A tryptophan in a loop of 5-hydroxyisourate hydrolase marks one end of the site covered by this 79-residue minibinder. The binder's first strand pairs with the target strand that follows the tryptophan, and its first helix lies alongside. All structures and binding outcomes here are predictions from modelled interfaces, not measurements.

Target sequence: MGLSTHVLDTMHGGPAAGMEVALFTTEGDAATLVRRFTLNADGRSDGPLYDNSTLKTGTYRLVFDVAGYFKARGVALPEPNFLNKVSLDFGVAHADQHYHVPLLVSPWSYSTYRGS

Starting binder: SPFTEREAARLNIRELRALLAEVEEEHDRGESVEVTSVLQFEVGGRVEVRTIEADIPADDINPFRRRVNRAIRQYQALL

The two are predicted to dock like this:
Amino acid sequence: MGLSTHVLDTMHGGPAAGMEVALFTTEGDAATLVRRFTLNADGRSDGPLYDNSTLKTGTYRLVFDVAGYFKARGVALPEPNFLNKVSLDFGVAHADQHYHVPLLVSPWSYSTYRGS
Amino acid sequence: SPFTEREAARLNIRELRALLAEVEEEHDRGESVEVTSVLQFEVGGRVEVRTIEADIPADDINPFRRRVNRAIRQYQALL
């Protein structure tokens, strides 16, 4: 448990393996980088971003390099593409709960939901 | 614009179906689900942006399901 993400590439119908992602903590307008990671073959991080003992109440941001991912897949995109990076700002009110913050994405759209 | 209206409609249908399936699976776990979906595409030289934002209560996904299915039907009418 803790914090996790999962990215589905809805253009190709599979996990977004190889997408670059950055996790931040935020406070007001300021953001502090926690880590950068690359999605594995399943479109996930290689482990939880936080586990139950390390996740804290607060606000966070995940930043997904969507345009870089689709360009690496060989998709011809406008320059610059509409979706360059996708940022998800979310709050953790209950650090003892699991927060799953997935992304469904194509070059023209994204969807997310908060899971547990 | 890389898409005709029909091609954009097919993409939207596929993405809305995927969204609904994922959200239904998560909602079956018994918690509320917060959803954000943004789509932008260019048709006829115009950029159109469509957004779905929803807070789905733990006990009733039906309004969200109806909203997504209505959107799917609207896109299907373009085919």
């Amino acid at each position: 448990m803790g914090l996790s993400t999962h990215v589905l590439d809805t253009m190709h119908g599979g996990p977004a393996a190889g997408m670059e992602v950055a996790l931040f903590t935020t406070e007001g307008d300021a953001a502090t980088l926690v880590r950068r990671f690359t999605l594995n073959a399943d479109g996930r991080s290689d482990g939880p971003l936080y586990d139950n003992s390390t996740l804290k109440t607060g606000t966070y941001r995940l930043v997904f390099d969507v345009a870089g991912y689709f360009k690496a897949r060989g998709v011809a995109l406008p320059e610059p593409n509409f979706l360059n990076k996708v940022s998800l700002d979310f709050g953790v009110a209950h650090a003892d709960q699991h927060y799953h913050v997935p992304l469904l994405v194509s070059p023209w759209s994204y969807s997310t939901y908060r899971g547990s | 614009s890389p898409f005709t209206e029909r091609e954009a409609a097919r993409l939207n249908i596929r993405e809305l179906r995927a969204l609904l399936a994922e959200v239904e699976e998560e909602h079956d776990r018994g918690e509320s689900v917060e959803v954000t979906s943004v789509l932008q595409f260019e048709v006829g030289g115009r950029v159109e942006v469509r957004t779905i934002e929803a807070d789905i209560p733990a006990d009733d996904i039906n309004p969200f399901r109806r909203r997504v299915n209505r959107a799917i039907r609207q896109y299907q009418a373009l085919l």

Each candidate carries a mutation in the baseline, the best binder up to that point.

## Candidate 1: Leu19Met

Binder Leu19, in the first helix, rests against target Ser111. The model suggests that Leu19Met leaves affinity about where it was, and the baseline stands. Methionine makes the same contact, apparently as an equivalent nonpolar side chain.

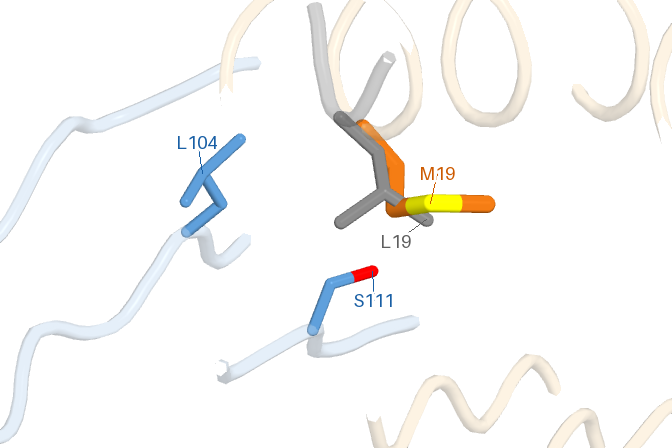
Leu19Met is shown near target Leu104 and Ser111, with the old side chain gray, the new one orange and target residues blue. Only one of the repeated predictions is pictured each time, with dashes for its possible hydrogen bonds; the description keeps to bonds found in a majority of the models.

## Candidate 2: Leu11Arg

On the same helix, Leu11 touches target Trp108. Leu11Arg is predicted to be binding-neutral and is not kept. Arginine also meets the tryptophan, perhaps because its long aliphatic stem can stand in for leucine.

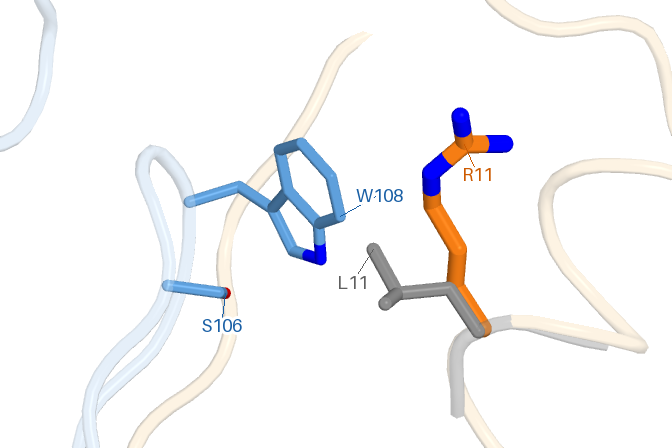
Leu11Arg appears with target Ser106 and Trp108.

## Candidate 3: Glu15His

Binder Glu15, also helical, lies against target Thr10 and hydrogen-bonds to it and Ser109. Glu15His is flagged for a large predicted affinity gain and enters the baseline. Histidine hydrogen-bonds to target Thr10 and Ser111 while nestling among Thr10, Leu104, Val105, Ser109 and Tyr110. Its ring probably fills a partly polar pocket that glutamate leaves open. Binder Pro2 and Phe3 also gain contacts.

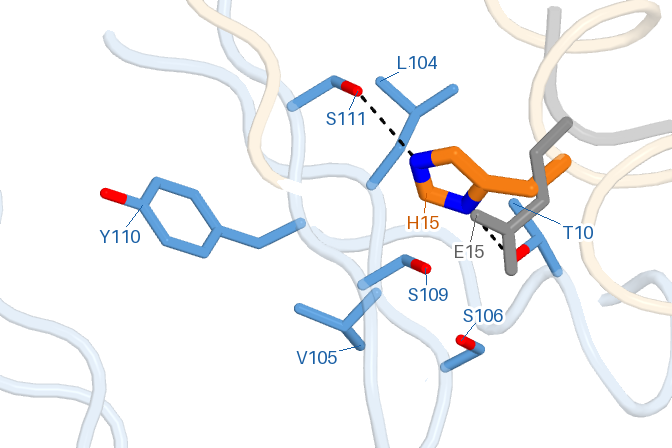
Glu15His is shown among target Thr10, Leu104, Val105, Ser106, Ser109, Tyr110 and Ser111.

## Candidate 4: Val23Trp

Further along the helix, Val23 contacts target Tyr113. When introduced into this binder, Val23Trp is predicted to impair binding severely, so valine stays. The complex cannot be modelled reliably, possibly because an indole is too bulky to fit against the tyrosine.

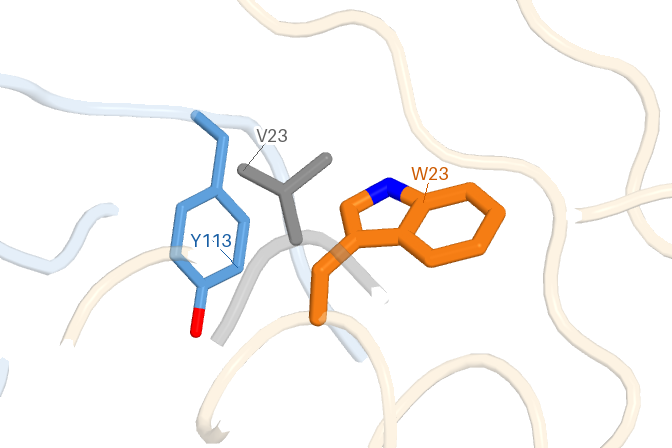
Val23Trp is drawn with target Tyr113.

## Candidate 5: His15Asn

Binder His15 combines broad packing with hydrogen bonds to target Thr10 and Ser111. With His15Asn, predicted binding goes down, and histidine is retained. Asparagine keeps those bonds and adds another to the backbone of target Leu104, but loses the packing. Polar bonds alone seem unable to replace the ring.

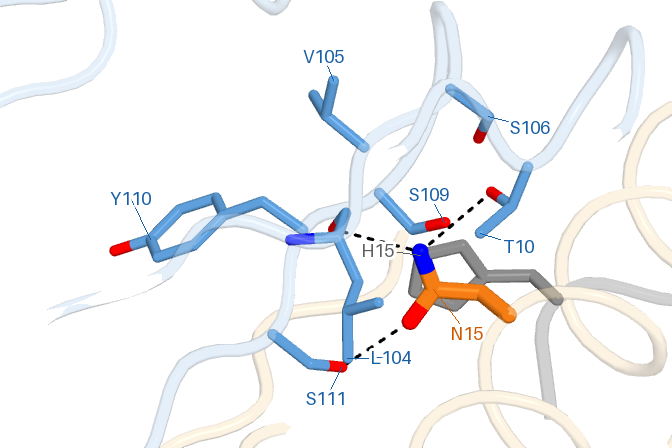
His15Asn appears among target Thr10, Leu104, Val105, Ser106, Ser109, Tyr110 and Ser111.

## Candidate 6: Ser32Arg

Ser32, in a binder loop, hydrogen-bonds to target Ser116 through both backbone and side chain. The computed effect of Ser32Arg on binding is neutral, leaving the baseline unchanged. Only the backbone bond persists, suggesting that the serine hydroxyl contributes little.

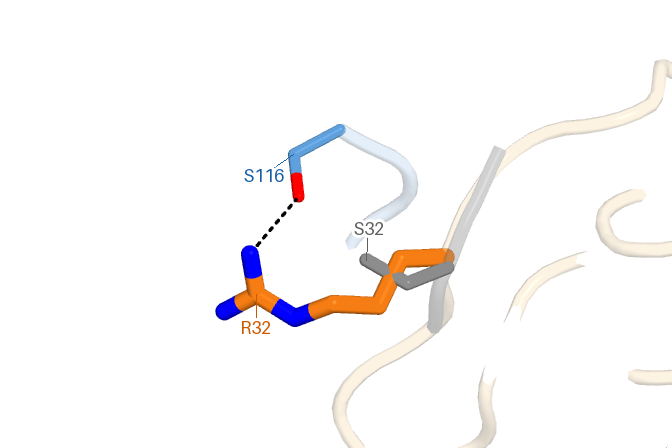
Ser32Arg is shown beside target Ser116.

## Candidate 7: Ser37Gln

In the binder's first strand, Ser37 touches and hydrogen-bonds to target Ser111. The model suggests that Ser37Gln leaves affinity far lower than before, and it is discarded. Glutamine still touches that serine but forms no hydrogen bond, and binder Pro2 and Phe3 lose contacts. The longer side chain may crowd the paired strands.

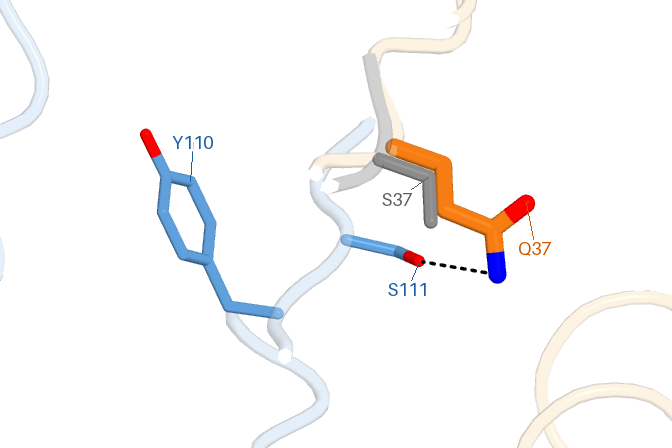
Ser37Gln appears with target Tyr110 and Ser111.

## Candidate 8: Glu26Gln

From the binder helix, Glu26 meets target Tyr113 and Gly115 and hydrogen-bonds to the glycine backbone. Glu26Gln is modelled as binding-neutral and is not adopted. Glutamine preserves the packing without the bond, so neither that bond nor the charge appears essential.

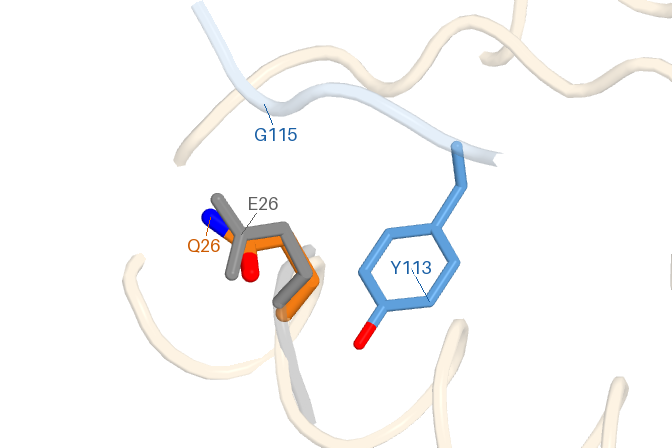
Glu26Gln is drawn with target Tyr113 and Gly115.

## Candidate 9: His15Thr

Binder His15 bridges target Thr10 and Ser111 from within its pocket. His15Thr is flagged for a large predicted affinity loss and is set aside. Threonine retains only the hydrogen bond to target Thr10. Its short, branched side chain probably cannot span or fill the pocket.

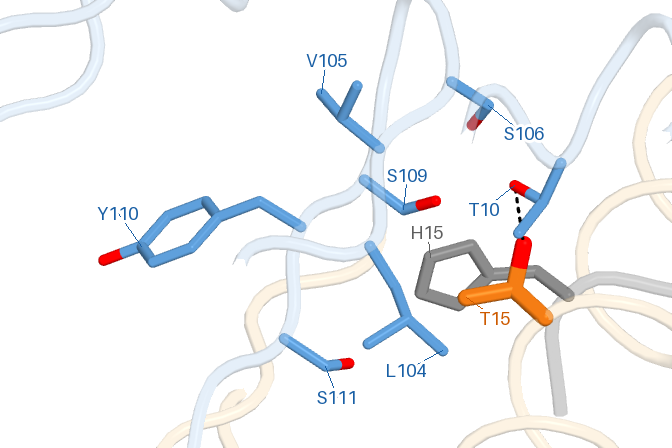
His15Thr is shown among target Thr10, Leu104, Val105, Ser106, Ser109, Tyr110 and Ser111.

## Candidate 10: Glu42Pro

Glu42, in the binder's first strand, has no persistent contact with the target. Introducing Glu42Pro improves predicted binding, and this candidate becomes the baseline. Proline settles against target Trp108, and the gain plausibly comes from its compact nonpolar ring meeting the indole.

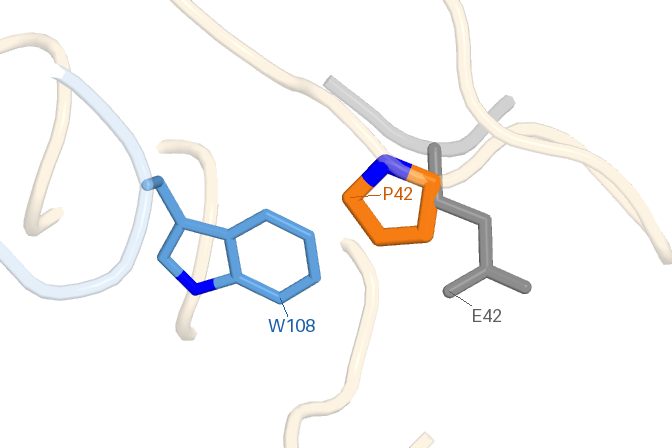
Glu42Pro appears beside target Trp108.

## Candidate 11: His15Asn with Pro42

In the updated baseline, His15 still occupies its pocket and bonds to target Thr10 and Ser111. If His15Asn is made here, predicted binding goes down, so histidine stays. Asparagine bonds to target Thr10, Ser111 and the Leu104 backbone but packs only against Thr10, again pointing to an underfilled pocket.

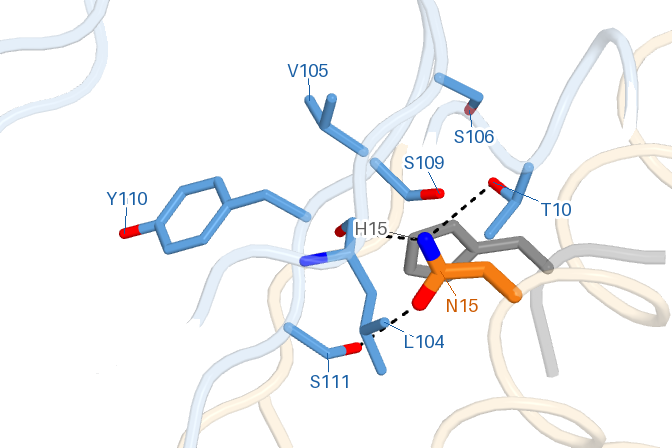
His15Asn is drawn among target Thr10, Leu104, Val105, Ser106, Ser109, Tyr110 and Ser111.

## Candidate 12: Asn12Leu

Asn12, in the binder helix, only grazes target Trp108 and Ser109. The predicted effect of Asn12Leu on binding is negative, and it is dropped. Leucine brushes target Ser109, while binder Leu39 loses contact with that serine. A polar neighbour may suit the hydroxyl better, though such faint contacts do not settle the cause.

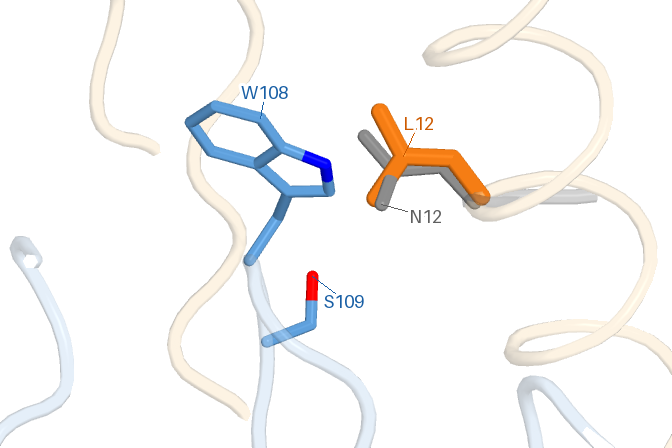
Asn12Leu is shown with target Trp108 and Ser109.

## Candidate 13: Leu19Ser

Binder Leu19 offers a nonpolar contact to target Ser111. The model suggests that Leu19Ser leaves affinity essentially unchanged, and the baseline holds. The new serine hydrogen-bonds to target Ser111, which may offset the lost packing.

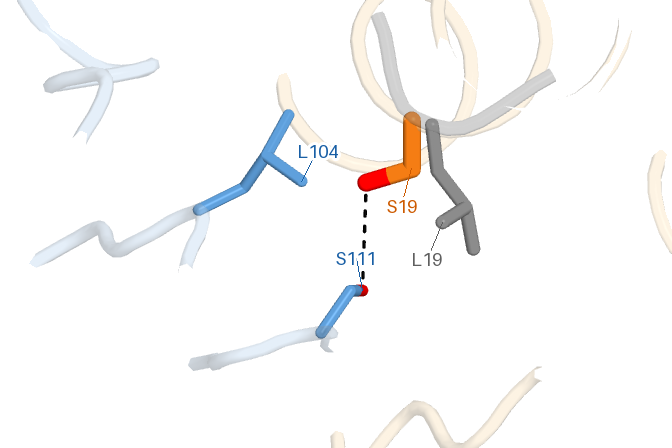
Leu19Ser appears with target Leu104 and Ser111.

## Candidate 14: Pro2Leu

Pro2, in the binder's N-terminal loop, lies against target Ala76, Leu77 and Pro78. Pro2Leu is expected to be binding-neutral and is not carried forward. Leucine covers the same loop, which seems to accept either nonpolar side chain.

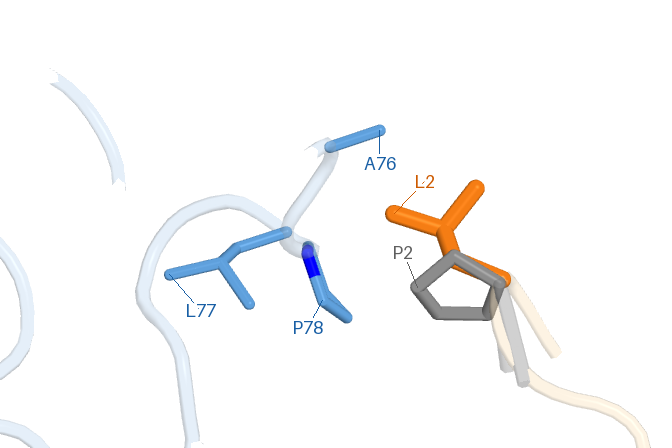
Pro2Leu is drawn with target Ala76, Leu77 and Pro78.

## Candidate 15: Val33Asp

Val33, in the binder's first strand, leans on target Tyr113. Val33Asp is flagged for a predicted affinity loss, so valine remains. Aspartate trades that contact for a hydrogen bond to the target Gly115 backbone, and binder Glu22 and Glu26 lose contacts. Another carboxylate near these glutamates may unsettle the packing around the tyrosine.

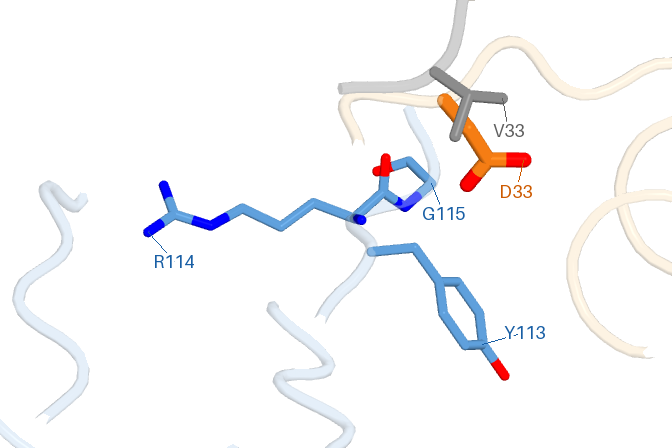
Val33Asp is shown with target Tyr113, Arg114 and Gly115.

## Candidate 16: Leu19Ile

The target partner of binder Leu19 remains Ser111. When introduced here, Leu19Ile has no appreciable effect on predicted binding and is not retained. Isoleucine additionally reaches target Leu104 and Tyr113, but binder Val33 loses its contact with the tyrosine, so the changes may cancel.

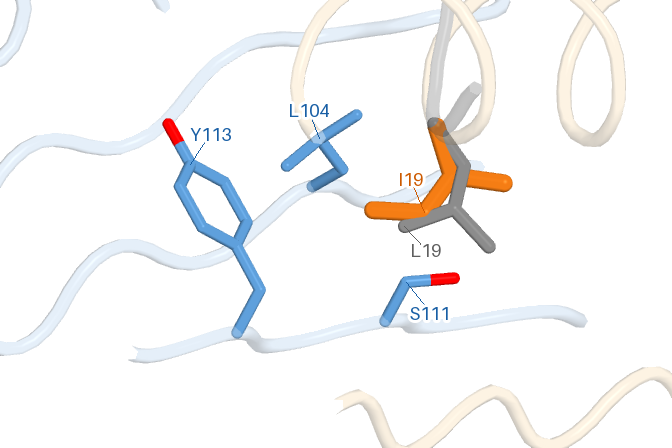
Leu19Ile appears with target Leu104, Ser111 and Tyr113.

## Candidate 17: Glu22Asp

Glu22, in the binder helix, touches target Leu104 and Tyr113 and hydrogen-bonds to the latter. With Glu22Asp, predicted binding stays put, as does the baseline. The shorter aspartate no longer reaches the leucine but preserves the tyrosine interactions, which may matter more.

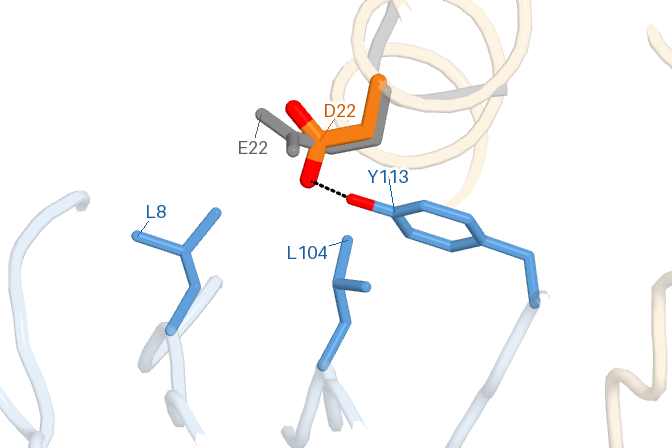
Glu22Asp is drawn with target Leu8, Leu104 and Tyr113.

## Candidate 18: His15Leu

Binder His15 supplies both ring surface and hydrogen bonds between target Thr10 and Ser111. The computed effect of His15Leu on binding is negative, and histidine is kept. Leucine contacts target Thr10, Val105, Ser109 and Tyr110, but its side chain cannot hydrogen-bond. Together with the asparagine and threonine variants, this suggests that the pocket rewards bulk and polarity in combination.

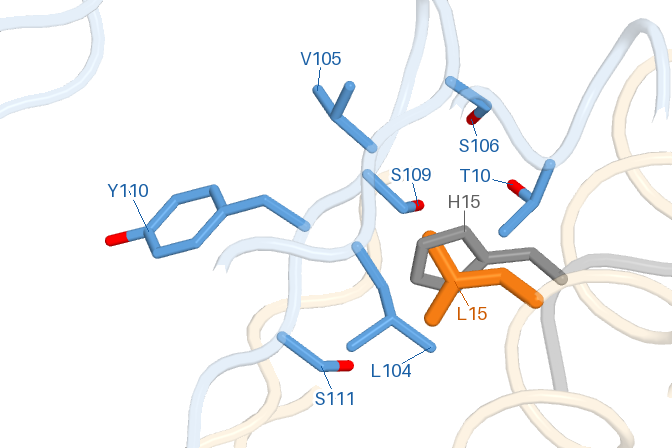
His15Leu appears among target Thr10, Leu104, Val105, Ser106, Ser109, Tyr110 and Ser111.

## Candidate 19: Gln40Gly

Gln40, in the binder's first strand, touches target Phe82 and Trp108 and pairs with the tryptophan's backbone. The model suggests that Gln40Gly leaves affinity higher than before, and it joins the baseline. Glycine keeps only the backbone hydrogen bond, while binder Phe3 gains contacts with target Leu77 and Pro78. Removing the side chain may let the binder's N-terminus settle closer to that loop.

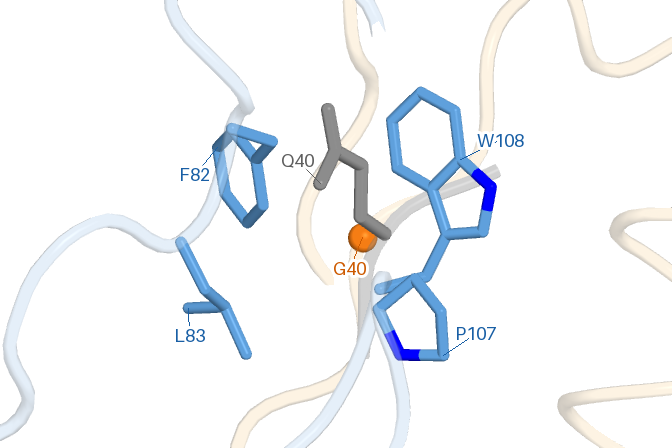
Gln40Gly is shown with target Phe82, Leu83, Pro107 and Trp108.

## The resulting design

The best design overall is Glu15His+Gln40Gly+Glu42Pro, with a confidently modelled interface and far better predicted binding than the starting binder.

Final binder: SPFTEREAARLNIRHLRALLAEVEEEHDRGESVEVTSVLGFPVGGRVEVRTIEADIPADDINPFRRRVNRAIRQYQALL

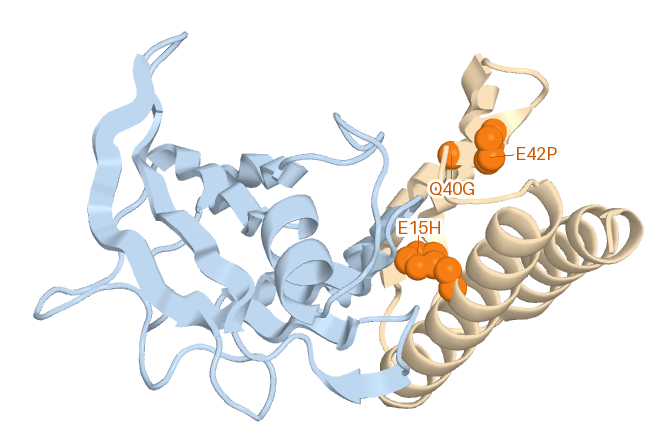
The whole final complex is shown with the target pale blue, the binder pale orange and side chains that differ from the start as orange spheres.

The predictions favor a binder strand whose positions 34, 36, 38 and 40 pair with the backbone of target Arg114, Thr112, Tyr110 and Trp108. Along it, they prefer a small hydrogen-bonding serine at 37, glycine at 40 and proline at 42 against the tryptophan. On the helix, they favor histidine at 15, which both fills its pocket and bonds to target Thr10 and Ser111. Compact nonpolar residues at binder positions 23 and 33 appear to suit the surroundings of target Tyr113.

Binder positions 2, 11, 19, 22, 26 and 32 tolerate the mutations tried. The predictions disfavor giving up either packing or hydrogen bonds at 15, adding bulk at 23 or 37, placing a negative charge at 33, and replacing the polar asparagine at 12 with leucine.